A minibinder for 2-amino-4-hydroxy-6-hydroxymethyldihydropteridine pyrophosphokinase

How should a small helical protein meet a surface that mixes leucines and valine with amides and charged side chains? Covering hydrocarbon is generally favorable, whereas covering a polar group costs it its bonds to water. This is the problem facing an 80-residue minibinder at a site formed mainly by loops and helices on 2-amino-4-hydroxy-6-hydroxymethyldihydropteridine pyrophosphokinase, a folate biosynthesis enzyme, here from Bacteroidota.

Target sequence: MTNNTTVLGLGSNQGNRIESLKKAVHLLNEKGIIHQTHSSYYETEPWGNHQQPDFINAVIVATTHLDPQQILKEINEIELSMGRTRNIHYGPRTIDIDILFYNQLIIETKLLTIPHPQIQKRKFVLYPLQELIPSYIHPVLQTSIEQLSQLCNDPCRVVKLQWHETVS

Starting binder: DEAEDVLDRMKFVVKLIFFKIKQFFSILIKSPGGSSEKARKELKNIIRIIIINLIYWVKLYVKYKRVKAEEAKKKKKKKQ

A model of the two together, with the target as the first chain:
């Protein structure tokens, strides 16, 4: 039937962060959101003196028969299951999954905004996007990911990890 | 806050527009004496992108005003 392209951002700052991202991708595949490409892992260093765990972020390009609302539902279920399983002593979730793009659609409702409104402000989103789809044209800004990355003023330091595990 | 996020998005759009203006003049300078059809199409596309983003900036400004009005309404309720 209809095969749609979606781009998802993944992030984790608790526990084994890379294993959390791998598990999220596995669960997405099980739900019919089939990853086609996977970026390198990127680590975001914290600002200031806070002892907060750094995030590890990645981006995937995936195909699916699901519409954007159905993807959001599956994401919410995955985030809940991973939070409850991993953090019975703590309240916060160990995984964040964001819909960055869905084909060339523009959606702005109370529940869902696509393209994600923060893409152009965040190096931890733009750097993995640039790795995978540098020539993709942002539907709202009508500007390539590569150019948006050049314009980004995000002061946060983002480092591409060199020893990431192999992709099957 | 939400209003600050909208302002940051507006600032980015302004920066993008200036970047596209710079690209426009860079192409114009590189084609002195006569524009090729390819250069003319590229210049027209840049102008289109600038116009689209000017319109988007106005939409963000309207959103900013709406968010600020909602914040003022909440502040008034807290004093009651």
């Amino acid at each position: 039937m209809t095969n749609n392209t979606t781009v998802l951002g993944l992030g984790s700052n608790q526990g084994n962060r890379i294993e959390s991202l791998k598990k999220a991708v596995h669960l997405l595949n099980e739900k019919g959101i089939i990853h086609q490409t996977h970026s390198s892992y990127y680590e975001t260093e914290p600002w200031g003196n806070h002892q907060q765990p750094d995030f590890i972020n990645a981006v995937i390009v995936a195909t699916t028969h699901l519409d954007p609302q159905q993807i959001l539902k599956e994401i919410n279920e995955i985030e809940l299951s991973m939070g409850r399983t991993r953090n019975i002593h703590y309240g916060p979730r160990t995984i964040d999954i964001d819909i960055l793009f869905y084909n060339q659609l523009i959606i702005e409702t109370k529940l869902l905004t696509i393209p994600h409104p923060q893409i152009q402000k965040r190096k931890f989103v733009l750097y993995p996007l640039q790795e995978l789809i540098p020539s993709y044209i942002h539907p709202v800004l009508q500007t390539s990911i590569e150019q948006l990355s050049q314009l980004c003023n995000d002061p946060c330091r983002v480092v591409k990890l060199q020893w990431h595990e192999t992709v099957s | 806050d939400e209003a600050e996020d909208v302002l940051d998005r507006m600032k980015f759009v302004v920066k993008l527009i200036f970047f596209k203006i710079k690209q426009f003049f860079s192409i114009l300078i590189k084609s002195p004496g006569g524009s090729s059809e390819k250069a003319r199409k590229e210049l027209k596309n840049i102008i289109r992108i600038i116009i689209i983003n000017l319109i988007y900036w106005v939409k963000l400004y309207v959103k900013y005003k709406r968010v600020k009005a909602e914040e003022a309404k909440k502040k008034k309720k807290k004093k009651q």

All structures and shifts in binding are computed predictions, not measurements. Each variant makes a change to the binder and is compared with the design it comes from, the current lead.

1. Problem: Does p.Lys15Arg, in the binder's first helix, compromise recognition of the target? Solution: No, predicted recognition improves, and this variant becomes the current lead. Lysine rests against target Leu151 and hydrogen-bonds to its backbone, whereas arginine lies against target Asn153 and hydrogen-bonds there. Its longer reach and broad guanidinium group may suit this polar loop residue.

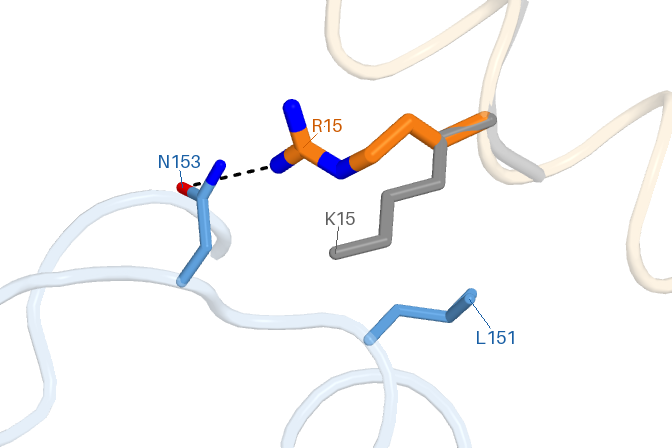
Binder change p.Lys15Arg, with the old side chain gray, the new one orange, and target Leu151 and Asn153 blue. These views use one predicted model apiece and draw its polar contacts as dashes; a bond that most other predictions lack is treated as absent in the text.

2. Problem: Can p.Arg9Tyr, also in the first helix, be regarded as beneficial for engagement of the target? Solution: Yes, it is predicted to be beneficial and is carried forward. Arginine only grazes target Pro117 and Gln120, while tyrosine settles against target Gln120 and Leu141. A flat ring probably covers this partly nonpolar patch better than a flexible, charged chain.

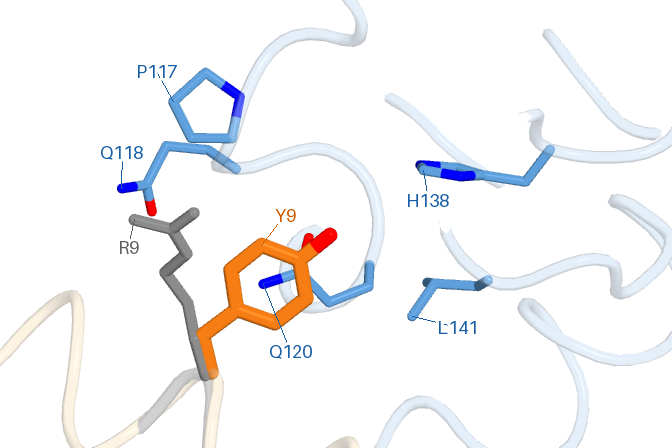
Binder change p.Arg9Tyr beside target Pro117, Gln120 and Leu141.

3. Problem: Would p.Tyr56Phe, in the second helix, hurt the binder's grip on the target? Solution: No, it is expected to improve it, and the current lead takes on this change too. Both rings lie against target Val140 and Leu141, so the contacts alone do not explain the gain. Shedding the hydroxyl may make the ring easier to bury beside these hydrophobic loop residues.

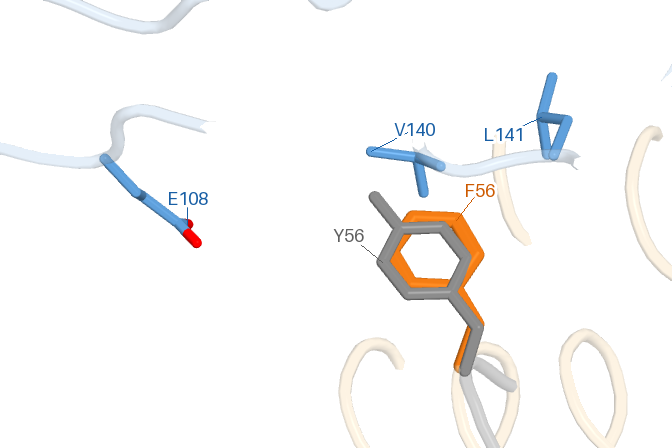
Binder change p.Tyr56Phe with target Glu108, Val140 and Leu141.

4. Problem: Suppose p.Phe12His is introduced into the binder's first helix. What happens to binding? Solution: It is predicted to weaken greatly, so Phe12 stays. Phenylalanine nestles among target Gln120, Leu148 and Leu151, but the histidine variant cannot be placed reliably on the target. The smaller, more polar ring is presumably a poor partner for the leucines.

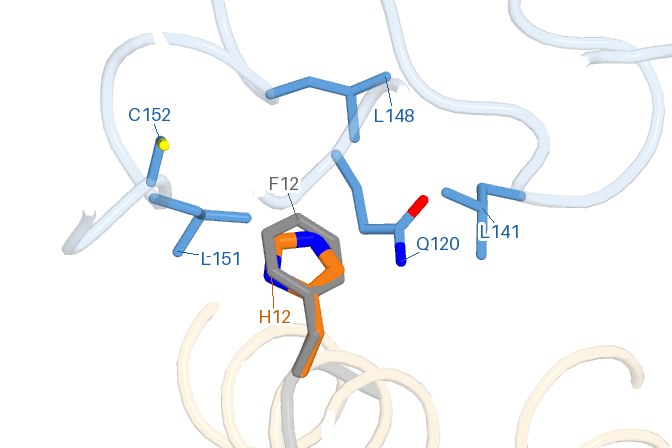
Binder change p.Phe12His, laid onto the earlier design's pose, with target Gln120, Leu148 and Leu151.

5. Problem: Where does the first-helix variant p.Gln23Lys land relative to the current lead? Solution: Far below it in predicted binding, and it is dropped. Either side chain only brushes target Gln147. Elsewhere, binder Arg15 loses target Asn153, and binder Leu16 loses target Thr143. New contacts, from binder Phe12 to target Leu141 and from binder Asn45 and Arg48 to target Gln142, apparently fail to compensate. The binder may be shifting into a poorer position.

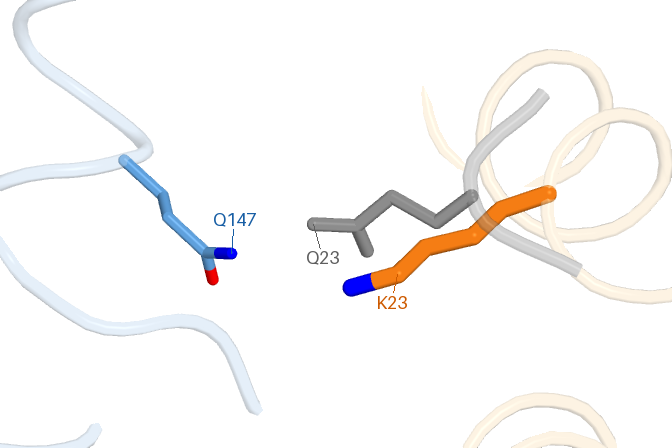
Binder change p.Gln23Lys near target Gln147.

6. Problem: Does p.Gln23Tyr, at the same position, compromise recognition of the target? Solution: Yes, modelled recognition suffers severely, and Gln23 remains. Contact with target Gln147 is still marginal. Binder Phe12 gains target Leu141, but binder Arg15 again parts from target Asn153, and binder Asn53 loses its hydrogen bond to the target's Leu141 backbone. These indirect losses may account for the decline, though how a peripheral change triggers them is unclear.

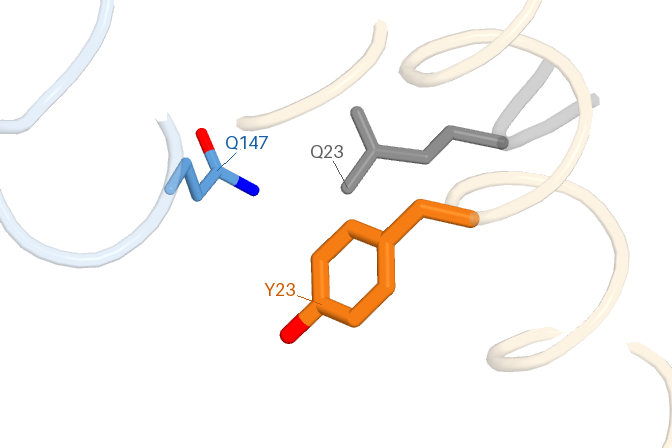
Binder change p.Gln23Tyr near target Gln147.

7. Problem: Can p.Leu16Ala, in the first helix, be counted as beneficial for target engagement? Solution: No, it is predicted to be highly detrimental and is not kept. Leucine spans target Leu141, Thr143 and Leu151, bridging a loop and a helix. With alanine, no dependable bound arrangement emerges, probably because a methyl group is too short to fill that space.

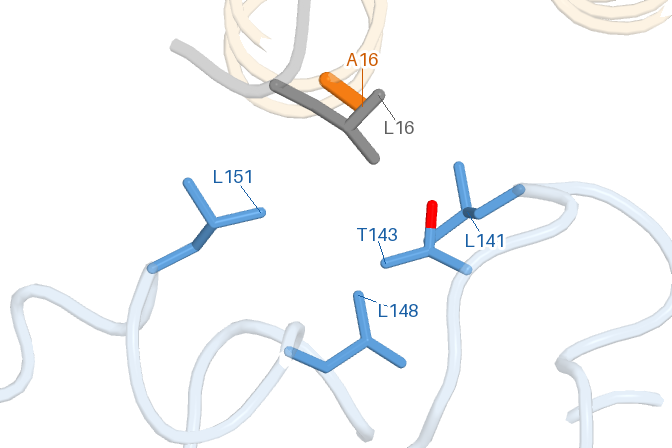
Binder change p.Leu16Ala with target Leu141, Thr143, Leu148 and Leu151.

8. Problem: Would the second-helix variant p.Ile52Tyr hurt the binder's grip? Solution: Yes, it is expected to weaken binding sharply, so Ile52 is retained. Both side chains press against target Gln142, leaving no obvious cause among the contacts. The larger ring may be hard to accommodate beside this loop.

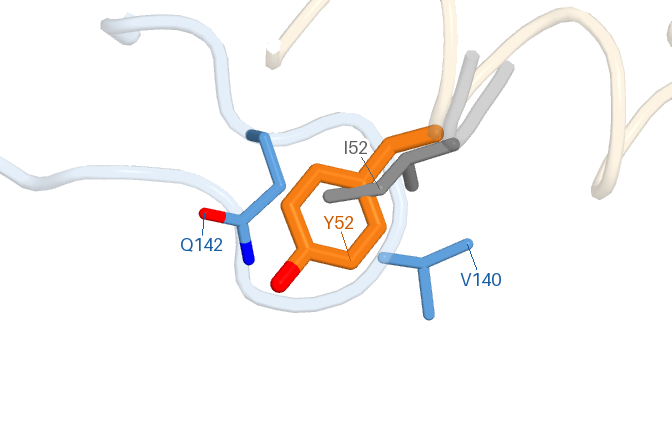
Binder change p.Ile52Tyr beside target Val140 and Gln142.

9. Problem: Suppose p.Tyr9Arg restores the starting residue in the first helix. What happens to binding? Solution: Predicted binding falls steeply, and the current lead stands. Tyrosine's packing against target Gln120 and Leu141 gives way to an arginine contact with target Pro117. This supports the inference that covering the Gln120 and Leu141 patch is what helps.

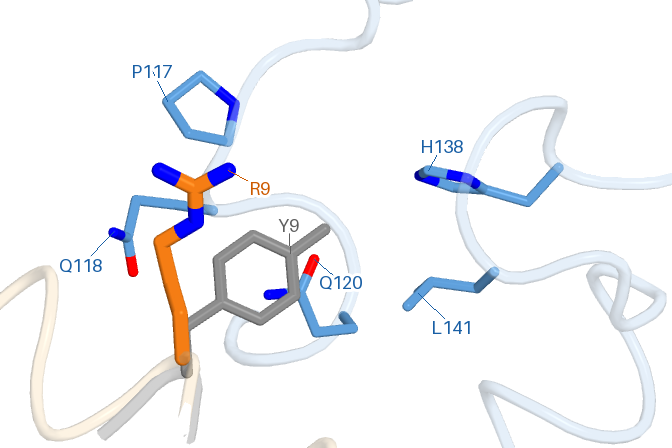
Binder change p.Tyr9Arg with target Pro117, Gln120 and Leu141.

10. Problem: Where does p.Tyr9Ser land relative to the current lead? Solution: Below it in computed binding, so Tyr9 stays. Serine gives up the ring's contacts with target Gln120 and Leu141 and hydrogen-bonds to target Lys121. Binder Asp5 and Asp8 lose their salt bridges to that lysine, although Asp5 gains a backbone hydrogen bond with it. The new bonds seem a poor exchange for the lost packing and charge pairing.

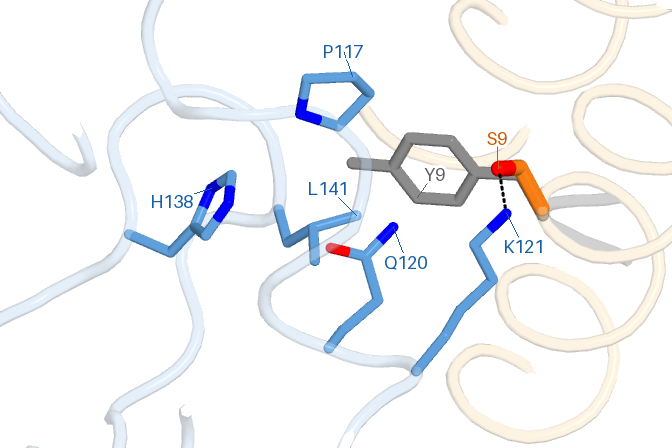
Binder change p.Tyr9Ser with target Gln120, Lys121 and Leu141.

11. Problem: Does p.Phe12Trp, in the first helix, compromise recognition of the target? Solution: Yes, predicted recognition is compromised, and the variant is set aside. Tryptophan keeps phenylalanine's contacts with target Gln120, Leu148 and Leu151 and adds Leu141. However, binder Asp5 loses its salt bridge to target Lys121, and binder Arg15 its hydrogen bond to target Asn153. The bulkier ring may push these polar partners apart.

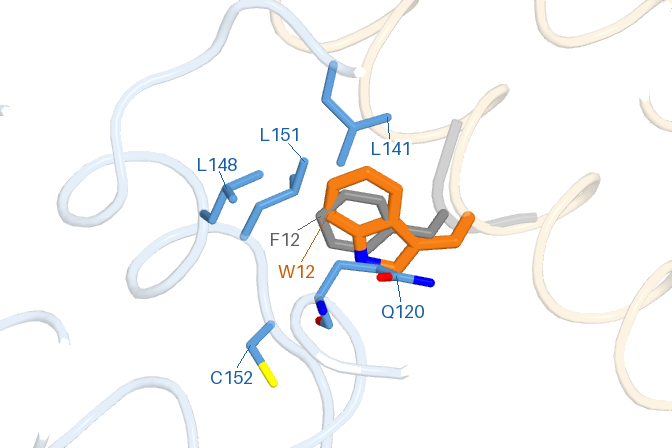
Binder change p.Phe12Trp among target Gln120, Leu141, Leu148 and Leu151.

12. Problem: Can p.Ile52Asn, in the second helix, be regarded as beneficial for engagement? Solution: No, it is predicted to be inconsequential and is not adopted. Asparagine leans on target Gln142 as isoleucine does, and adds a hydrogen bond to it. That bond may merely repay the cost of taking the amides out of water.

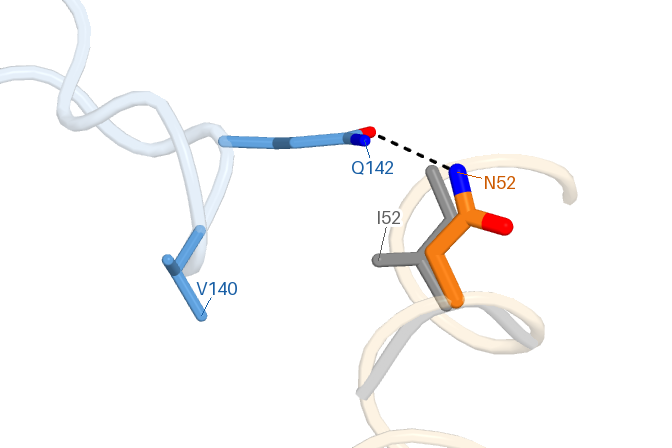
Binder change p.Ile52Asn beside target Val140 and Gln142.

13. Problem: Would p.Lys73Ala, late in the second helix, hurt the binder's grip? Solution: No, binding is expected to hold steady, and the current lead is unchanged. Neither lysine nor alanine makes lasting contact with the target, which probably explains why removing the charge matters so little.

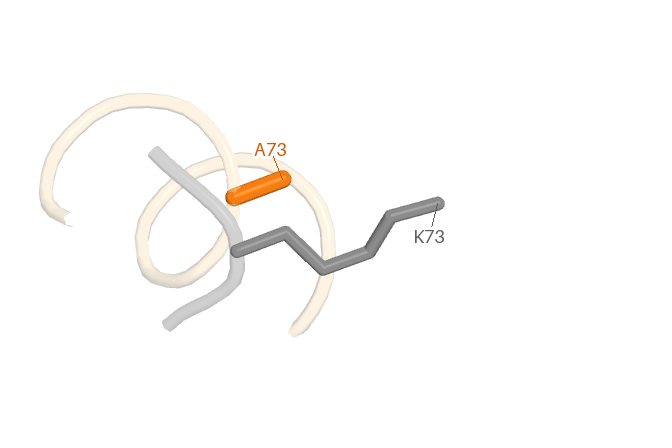
Binder change p.Lys73Ala, with no target residue close enough to draw.

14. Problem: Suppose p.Val13Gln is introduced into the first helix. What becomes of binding? Solution: It is predicted to become much weaker, so Val13 remains. Both residues only skim target Leu141. Binder Phe12 gains contact with that leucine, but binder Phe56 loses it, and binder Arg15 no longer rests against target Asn153. A longer, polar side chain may unsettle the neighboring hydrophobic packing.

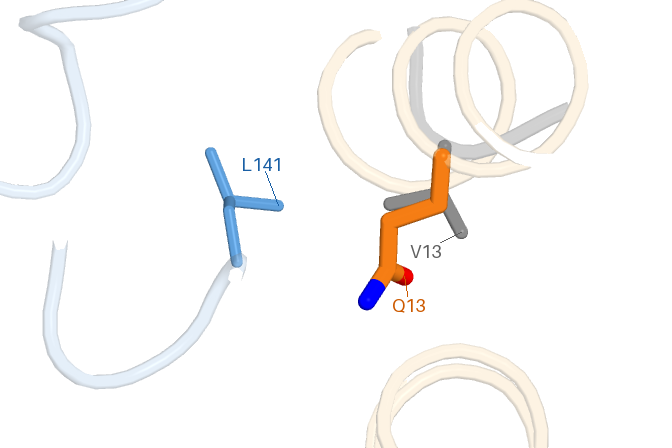
Binder change p.Val13Gln near target Leu141.

15. Problem: Where does the first-helix variant p.Phe19Tyr land relative to the current lead? Solution: About on par in predicted binding, and Phe19 is kept. Tyrosine preserves the ring's contacts with target Gln147 and Leu151 and adds a hydrogen bond to target Gln150. Competition from water may leave that bond worth little.

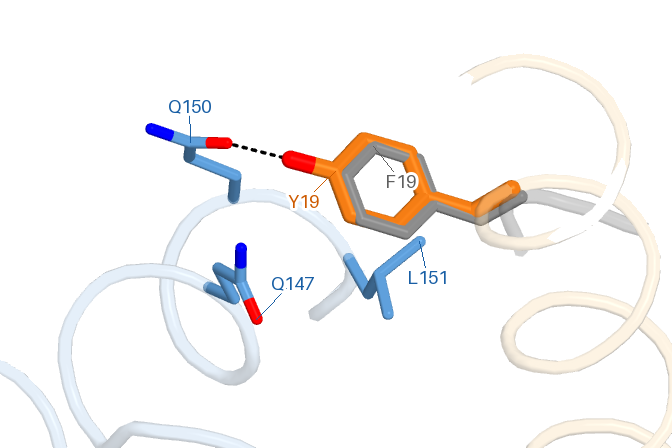
Binder change p.Phe19Tyr with target Gln147, Gln150 and Leu151.

The best design overall is variant 3, combining p.Lys15Arg, p.Arg9Tyr and p.Tyr56Phe. Its predicted binding is far better than the starting binder's, and its interface is modelled with confidence.

Final binder: DEAEDVLDYMKFVVRLIFFKIKQFFSILIKSPGGSSEKARKELKNIIRIIIINLIFWVKLYVKYKRVKAEEAKKKKKKKQ

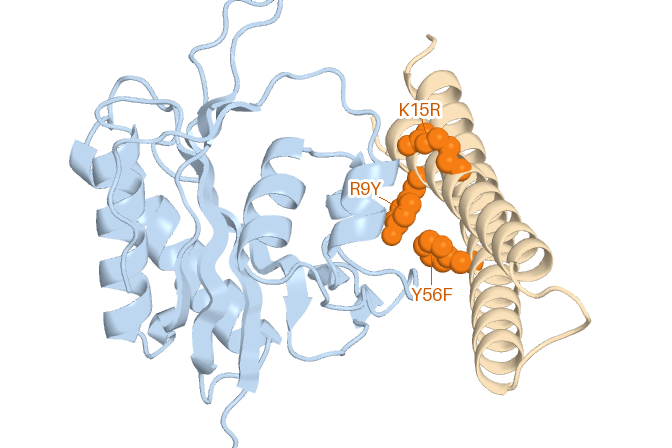
The whole final complex, with the target pale blue, the binder pale orange and side chains that differ from the start as orange spheres.

Against this target, the predictions favor closely fitted hydrophobic and aromatic side chains around its Leu141, Leu148 and Leu151. On the binder, that means tyrosine at 9, phenylalanine at 12 and 56, and leucine at 16, with a small nonpolar valine alongside at 13. Position 19 accepts phenylalanine or tyrosine, and position 52 accepts a medium-sized isoleucine or asparagine.

Around this core, the predictions favor binder Arg15 reaching target Asn153 and the Leu151 backbone. The final model also pairs binder Asp5 and Asp8 with target Lys121, and binder Lys59 and Lys63 with target Glu108. Binder Lys20, Arg48 and Asn53 hydrogen-bond to target Gln147, Gln142 and the Leu141 backbone, respectively. Apart from position 15, none of these polar positions is varied directly.

The predictions disfavor arginine or serine at binder position 9, a more polar or larger ring at 12, glutamine at 13, truncation at 16, lysine or tyrosine in place of Gln23, and a bulky ring at 52. An added hydrogen bond does not by itself ensure better predicted binding, so judge each change by what it does across the whole interface.